# Fitting a helical minibinder to an Rrf2 family regulator

How can a helix cover a patch of oily and aromatic side chains while also satisfying the charges around it? That is the problem posed by this site on an Rrf2 family transcriptional regulator from Cellulomonas, where tyrosines and small hydrophobic residues lie among glutamates, lysines and an arginine. All structures and changes in binding described here are computed, and none has been measured.

Target sequence: MPVHISAKVDYAVRALLLLAERAPDLVTAEALSTEQDLPREYAEQILTELRKLGYVVSKRGARGGFHLARPADEVLVGPVVAALEGPFVTVRAAPPDRLEYRGVAQHLPTLWGAIDETLHGVLDHVTLADLLAGPVLDVREGAAG

Starting binder, 85 residues: PSFMERVEEEYERLKEEYEAAPLEEKEDLNYDLLAHVFNAFYKAMDMHAEGLPEEEYEEKMAELDELKEEAYAAKAELEARLAAQ

This is the structural model for those sequences.
């Protein structure tokens, strides 16, 4: 099964990383557009969506902009992805734990669930602060087994 | 239905909801309309990365751009109405 990181998730995480790097300074949609080479409208829309999801706070006015709602070391990548796209693993549009199979297929939900748990084991332990600090492989040394 | 048919069908549903709504609700509904259009842009970009031929990708992007321009025109008109109060 291929694993894809959508353009939306990629843009959203890049936006959050810029906000984390620039804290405590505010970041405008224009600065995000310039720094991450995103079309201005996409930068504005992704920041607005992240605000509605509770990851970003906006401030109005001439010196306004956006900042993280929580410290970078408290923002986990996995929950951000789930908030934007829903479950990491779905089978026919359902989460693996919602599936019921019969007969010879009765054990497939366990297999699909194990794949989901493996992804969570990585993504739910990486913060924005970790990504700013360096390679994530150092954070996941115990998973390399 | 095709990807664009599903996108356009939901766009029309959201547009009808927007047009029917009271003025005080229109800003949130316009956001929903724009969010739908941008989610469709993201999906088309993912389809391109997954192998959608360049010509089909460009066609989808052009069709989505028309919806985007319409949604932004509605936003501009709404902002003018609100400022005129």
């Amino acid at each position: 099964m291929p694993v894809h990181i959508s353009a939306k998730v990629d843009y959203a995480v890049r936006a959050l990383l810029l906000l984390a790097e620039r804290a405590p300074d505010l970041v405008t949609a224009e600065a995000l557009s310039t720094e991450q080479d995103l079309p201005r409208e996409y930068a504005e829309q992704i920041l607005t969506e992240l605000r509605k999801l509770g990851y970003v706070v906006s401030k109005r006015g001439a010196r306004g902009g956006f900042h993280l709602a929580r410290p970078a070391d408290e923002v986990l990548v996995g929950p951000v992805v789930a908030a934007l796209e829903g479950p990491f693993v779905t089978v026919r549009a359902a989460p693996p734990d919602r599936l019921e199979y019969r007969g010879v297929a009765q054990h497939l939900p366990t297999l699909w669930g194990a794949i989901d748990e493996t992804l969570h084991g990585v993504l739910d332990h990486v913060t924005l602060a970790d990504l700013l600090a360096g390679p994530v492989l150092d954070v996941r040394e115990g998973a390399a087994g | 239905p095709s990807f664009m048919e599903r996108v356009e069908e939901e766009y029309e549903r959201l547009k009808e909801e927007y047009e029917a709504a009271p003025l005080e609700e229109k800003e949130d509904l316009n956001y929903d309309l724009l969010a739908h259009v941008f989610n469709a842009f993201y999906k088309a970009m993912d389809m391109h990365a997954e192998g959608l031929p360049e010509e089909e990708y460009e066609e989808k992007m052009a069709e989505l751009d028309e919806l985007k321009e319409e949604a932004y025109a509605a936003k501009a008109e709404l902002e003018a109405r609100l400022a005129a109060q």

The binder engages mainly through its second helix, with some help from the third. Each round mutates the best design so far, called the incumbent, and is compared with it. Both chains have a Y42 at the outset, so keep an eye on which is meant.

## The tyrosine patch and a nearby glutamate

Round 1 makes Y42L. The binder's tyrosine lies against target A7, K8, Y11 and Y42. Relative to the incumbent, the mutation is predicted to weaken the association. The variant has no reliable docked position, perhaps because leucine cannot cover this surface as a flat ring does. The starting design stays.

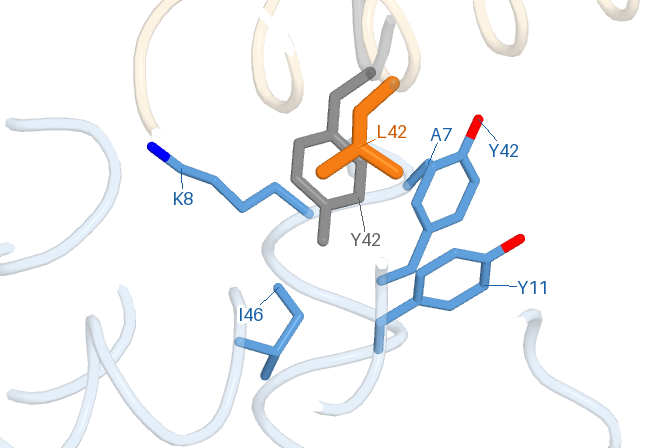
Binder Y42L near target A7, K8, Y11, Y42 and I46, with the old side chain gray, the new one orange and target residues blue. The close-ups each come from a single predicted structure, whose polar contacts are dashed; only those that persist from model to model count as bonds in the text.

Round 2 combines F41K and M45L. Binder F41 rests on target Y42, and M45 on target A7, Y11 and Y42. This variant's predicted hold is firmer, and it becomes the incumbent. L45 keeps the methionine's partners, while K41 still touches Y42 and adds a salt bridge to target E41. Elsewhere, binder D28 pairs with target K52, binder Y72 leaves target E41, and binder D65 comes near that like charge. The new ion pairs or the less flexible leucine could help, but their effects cannot be separated.

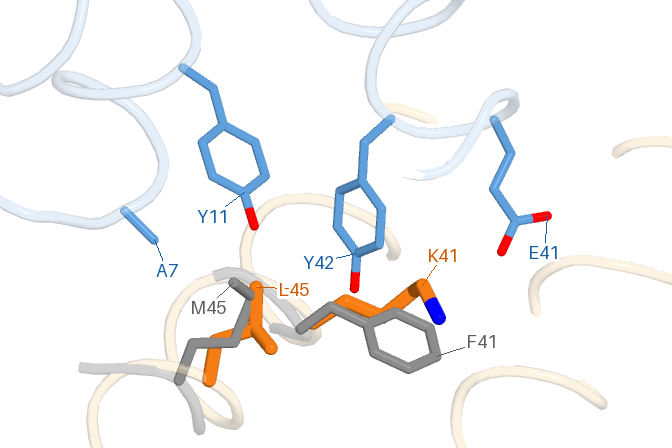
Binder F41K and M45L with target A7, Y11, E41 and Y42.

Round 3 tries K68E in the third helix, where the lysine touches target E41 and forms a salt bridge with it. The target is expected to find this variant a looser partner, so K68 stays. The glutamate still lies against E41, and attraction has probably given way to repulsion.

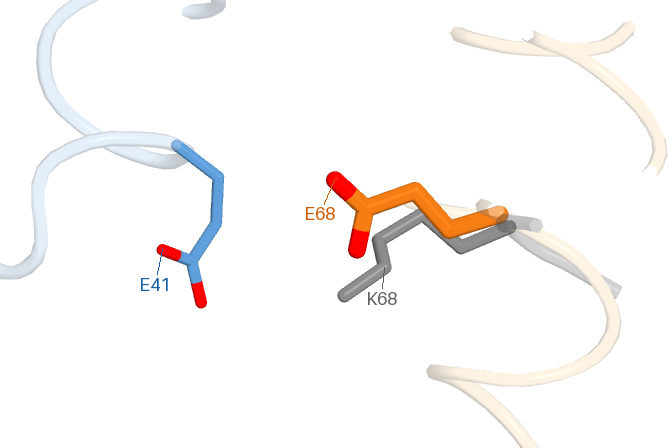
Binder K68E beside target E41.

## Between the basic edge and the patch

Round 4 pairs Y31R with Y42F. Binder Y31 leans on target T48 and K52, and binder Y42 on target A7, K8, Y11 and Y42. The modelled association weakens, and neither mutation is kept. F42 retains the tyrosine's contacts and adds target I46. R31 keeps T48 but loses K52 and sits near target R51, while binder D32 replaces D28 as K52's salt-bridge partner. Repulsion between the arginines is a plausible cause, though the pairing leaves this open.

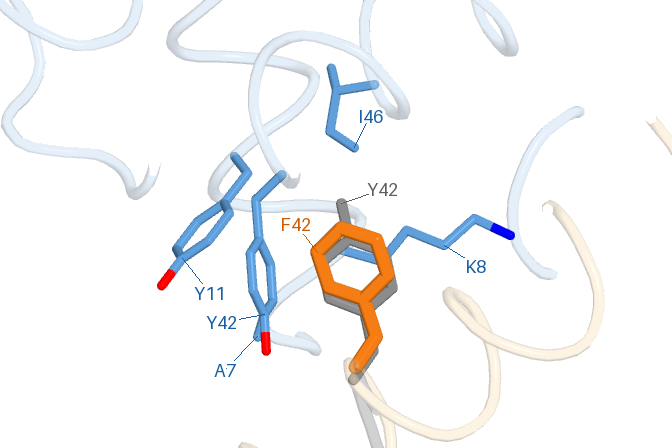
Binder Y42F with target A7, K8, Y11, Y42 and I46.

Round 5 makes L45A, shortening the side chain that meets target A7, Y11 and Y42. The predicted hold is far looser, and leucine stays. No convincing complex emerges, which suggests that a methyl group leaves too much of this hydrophobic patch unfilled.

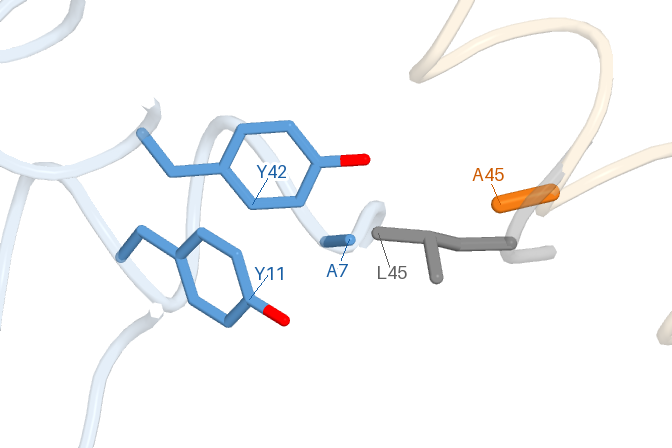
Binder L45A facing target A7, Y11 and Y42.

Round 6 tests Y31E, replacing the ring that rests on target T48 and K52. The target is predicted to find this a tighter partner, and it takes over as incumbent. E31 preserves both contacts and forms salt bridges with target R51 and K52. Binder E27 also pairs with target R60, and D32 takes over from D28 at K52. An acid seems to complement this basic edge, which fits the like-charge encounter seen with arginine.

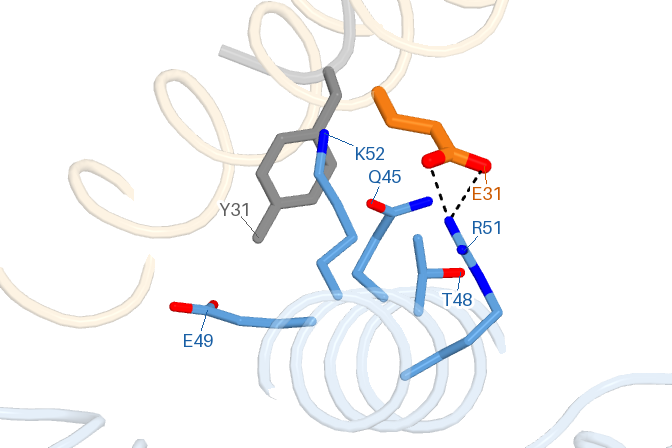
Binder Y31E with target Q45, T48, E49, R51 and K52.

## Around the target's Y42

Round 7 makes K41N. In the current incumbent, this lysine's only steady contact is with target Y42. The mutation is computed to weaken the association, so it is set aside. Asparagine still touches the tyrosine and adds a hydrogen bond to it. That may not make up for removing a positive charge near target E41, although the contacts alone do not explain the loss.

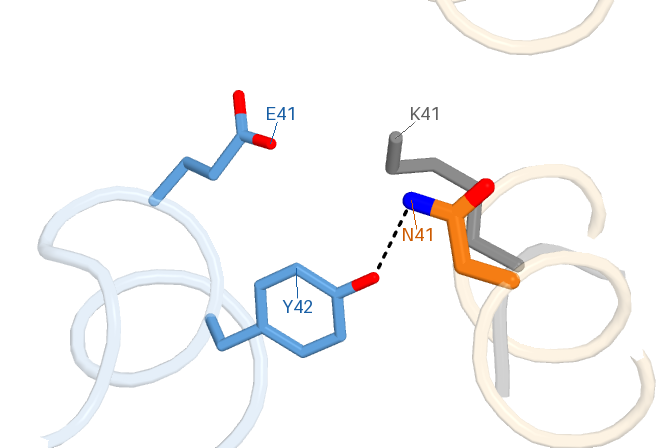
Binder K41N beside target E41 and Y42.

Round 8 combines K41N with Y42F. Binder K41 touches target Y42, and binder Y42 now lies against target K8, Y11, Y42 and I46. The modelled hold is firmer, and both mutations enter the incumbent. N41 again hydrogen-bonds to target Y42, and F42 keeps the old ring's partners. Binder E31 loses its salt bridge to target K52, and binder K68 no longer rests on target E41.

Since K41N alone scores as a loss, Y42F makes the difference in this background. Removing the hydroxyl may make the ring easier to bury beside I46. Y42F is never tested alone, however, so its benefit could depend on the asparagine.

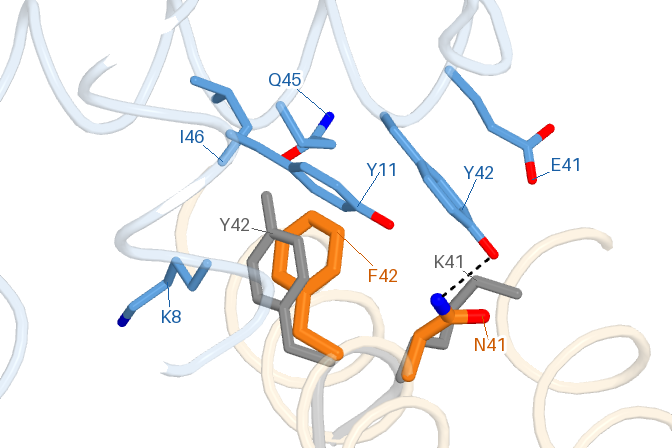
Binder K41N and Y42F with target K8, Y11, E41, Y42, Q45 and I46.

## Along Q45 and the neighbouring helix surface

Round 9 makes A35G, at an alanine that only grazes target Q45. The target is expected to find this variant a tighter partner, and it becomes the incumbent. Glycine makes the same faint contact, so the interface offers no clear explanation. Glycine usually destabilizes a helix, but here losing a methyl group might let the two chains settle closer.

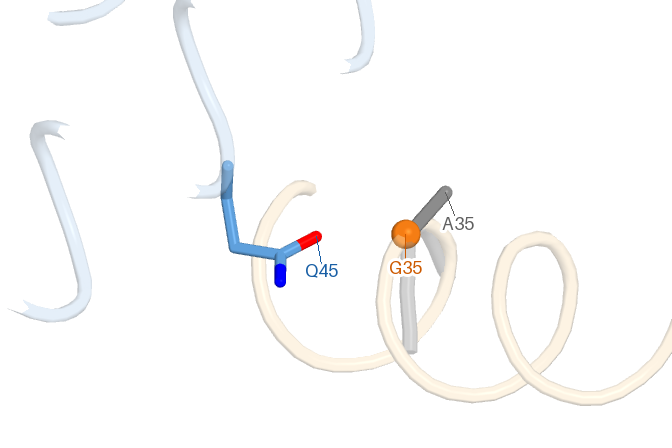
Binder A35G opposite target Q45.

Round 10 tries L34M next door, where the leucine also just brushes target Q45. The predicted association weakens sharply, and L34 is retained. Methionine is equally marginal at the interface, while binder F42 gains target A7 and binder K68 forms a salt bridge with target E41. These contacts do not account for the drop. The leucine may matter for the binder's own packing.

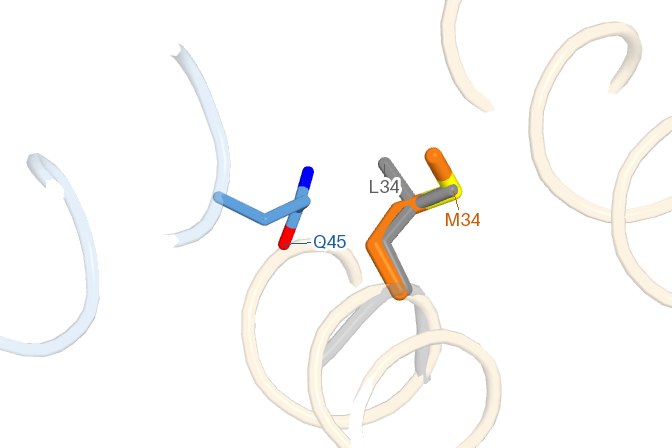
Binder L34M near target Q45.

Round 11 joins F38L with L45V. Binder F38 spans target E41, Y42 and Q45, and L45 covers target A7, Y11 and Y42. The computed hold is much looser, so the incumbent stands. L38 keeps the ring's partners, but V45 reaches only A7. Other contacts appear, from binder N39, F42 and K68 to target E49, Q45 and E41 respectively. Losing both tyrosines at position 45 probably hurts, and the smaller residue at 38 may add to the cost.

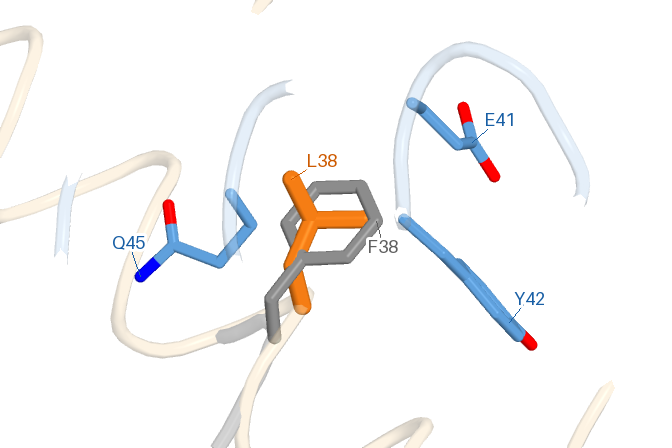
Binder F38L with target E41, Y42 and Q45.

Round 12 combines E31R and F38Y. Binder E31 touches target T48 and K52 and pairs with R51, while F38 rests on target E41, Y42 and Q45. The target is predicted to find this a far looser partner, and both mutations are dropped. The variant cannot be placed with confidence. Reversing the charge beside R51 is a likely problem, but the added hydroxyl could also crowd the interface.

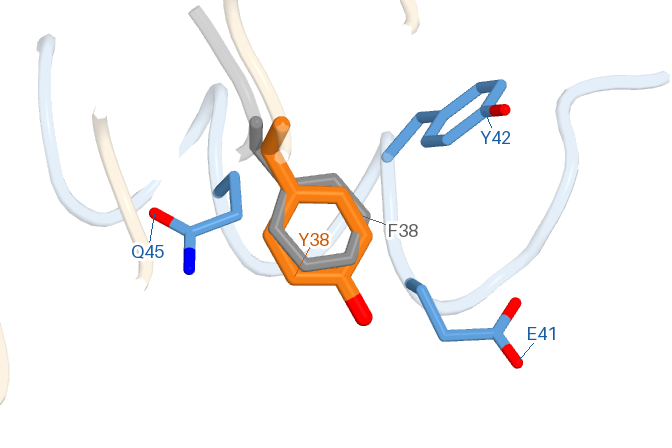
Binder F38Y beside target E41, Y42 and Q45.

## The patch and the target's N-terminal segment

Round 13 introduces L45Y and D46Y. Binder L45 sits on target A7, Y11 and Y42, while D46 touches target S6 and hydrogen-bonds to the backbone of A7. The modelled association is far weaker, and the incumbent is unchanged. No dependable binding arrangement is found. The large rings may overfill the site, and the aspartate's backbone bond is presumably sacrificed too.

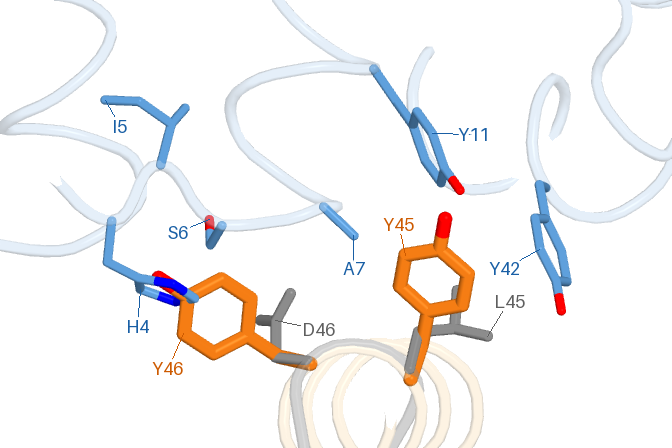
Binder L45Y and D46Y, overlaid on the earlier design's pose, with target H4, I5, S6, A7, Y11 and Y42.

Round 14 pairs L45V with M61T. Binder L45 contacts target A7, Y11 and Y42, and M61, in the third helix, just skims target Y42. The predicted hold is looser, so neither is adopted. Valine again reaches only A7, and T61 has no lasting contact with the target. The repeated pattern suggests that valine is too short to reach the tyrosines, though a contribution from M61T cannot be excluded.

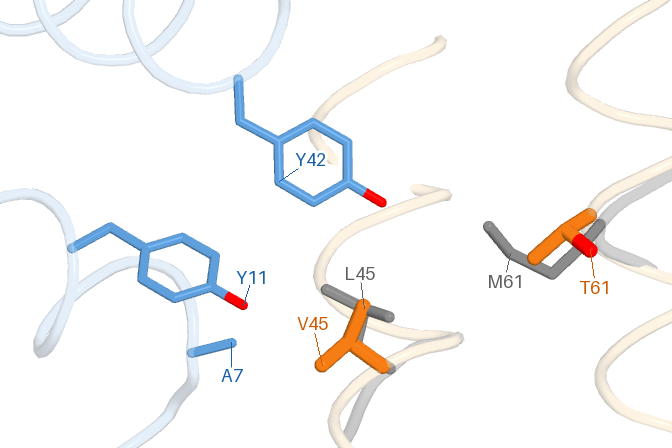
Binder L45V and M61T with target A7, Y11 and Y42.

Round 15 combines F38Y and D46A. Binder F38 lies across target E41, Y42 and Q45, and D46 meets target S6 and the A7 backbone. The target is expected to find this a much looser partner, and the incumbent remains. The docking is too uncertain to read. Alanine has no side-chain acceptor for the backbone bond, but F38Y also features in round 12, so either mutation could be responsible.

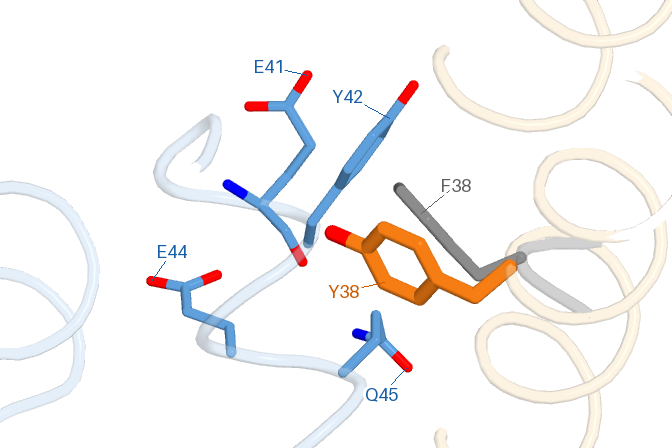
Binder F38Y, overlaid on the earlier design's pose, with target E41, Y42, E44 and Q45.

Round 16 makes N41Q, lengthening the amide that touches and hydrogen-bonds to target Y42. The computed association weakens greatly, so asparagine stays. Glutamine loses the hydrogen bond and scarcely reaches the ring, although binder K68 gains a salt bridge with target E41. The extra methylene probably carries the amide out of position.

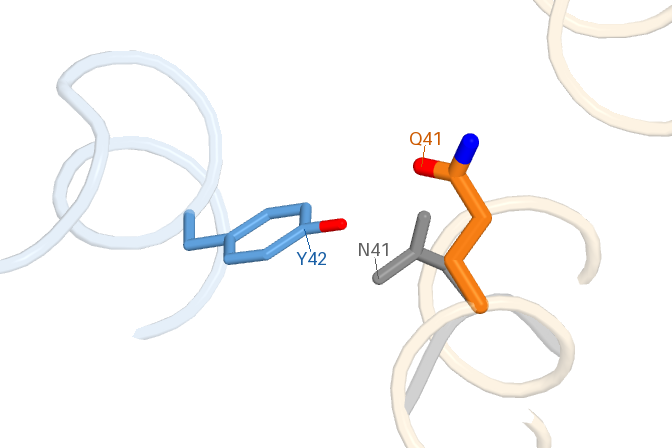
Binder N41Q beside target Y42.

Round 17 brings together E31A and D46E. Binder E31 contacts target T48 and K52 and pairs with R51, while D46 holds target S6 and the A7 backbone. The predicted hold is far looser, and the variant is set aside. It yields no trustworthy pose. Alanine cannot pair with R51, and glutamate may be too long for the backbone bond, but their shares of the loss are unknown.

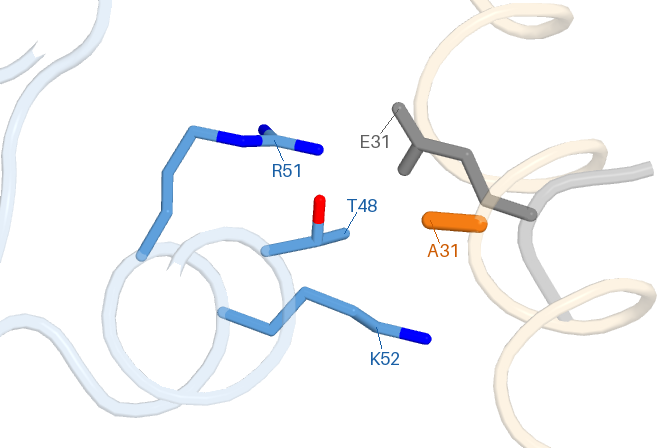
Binder E31A facing target T48, R51 and K52.

## What the site asks of a binder

The best design is the one from round 9, which differs from the start by Y31E, A35G, F41N, Y42F and M45L. It is predicted to bind far better than the starting design, with a confidently modelled interface.

Final binder: PSFMERVEEEYERLKEEYEAAPLEEKEDLNEDLLGHVFNANFKALDMHAEGLPEEEYEEKMAELDELKEEAYAAKAELEARLAAQ

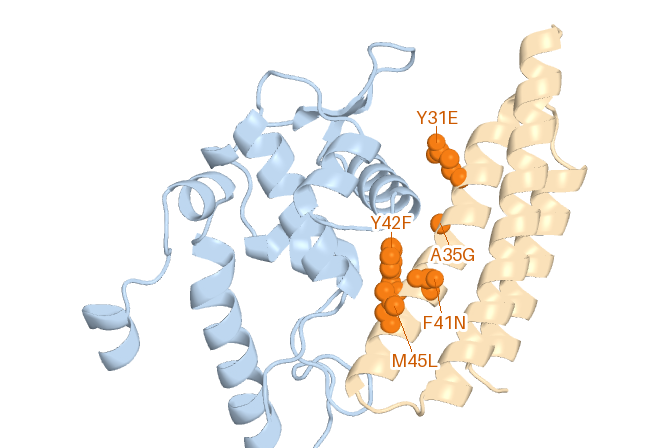
The final complex, with the target pale blue, the binder pale orange and side chains that differ from the start as orange spheres.

The predictions favor a well-filled hydrophobic centre. Binder position 42 wants an aromatic ring against target K8, Y11, Y42 and I46, with phenylalanine preferred when N41 is present. Position 45 suits leucine, which reaches target A7 and both tyrosines. F38 is worth keeping over target E41, Y42 and Q45, although its replacements are only tested alongside other mutations.

Around that centre, the predictions favor polar groups of matching charge and length. Binder E31 and D32 answer target R51 and K52, and N41, in company with F42, hydrogen-bonds to target Y42. D46 bonds to the target's A7 backbone, and every variant replacing it fares much worse, though each carries another mutation. Binder N39 and E50 complete the interface at target K8 and H4, but are untested. Glycine at 35 and leucine at 34 are favored for reasons the contacts do not reveal.

The predictions argue against leucine at 42, alanine at 45, glutamine at 41, methionine at 34 and an acid at 68 facing target E41. On the less direct evidence of paired mutations, they also discourage arginine at 31, valine or tyrosine at 45, and leucine or tyrosine at 38.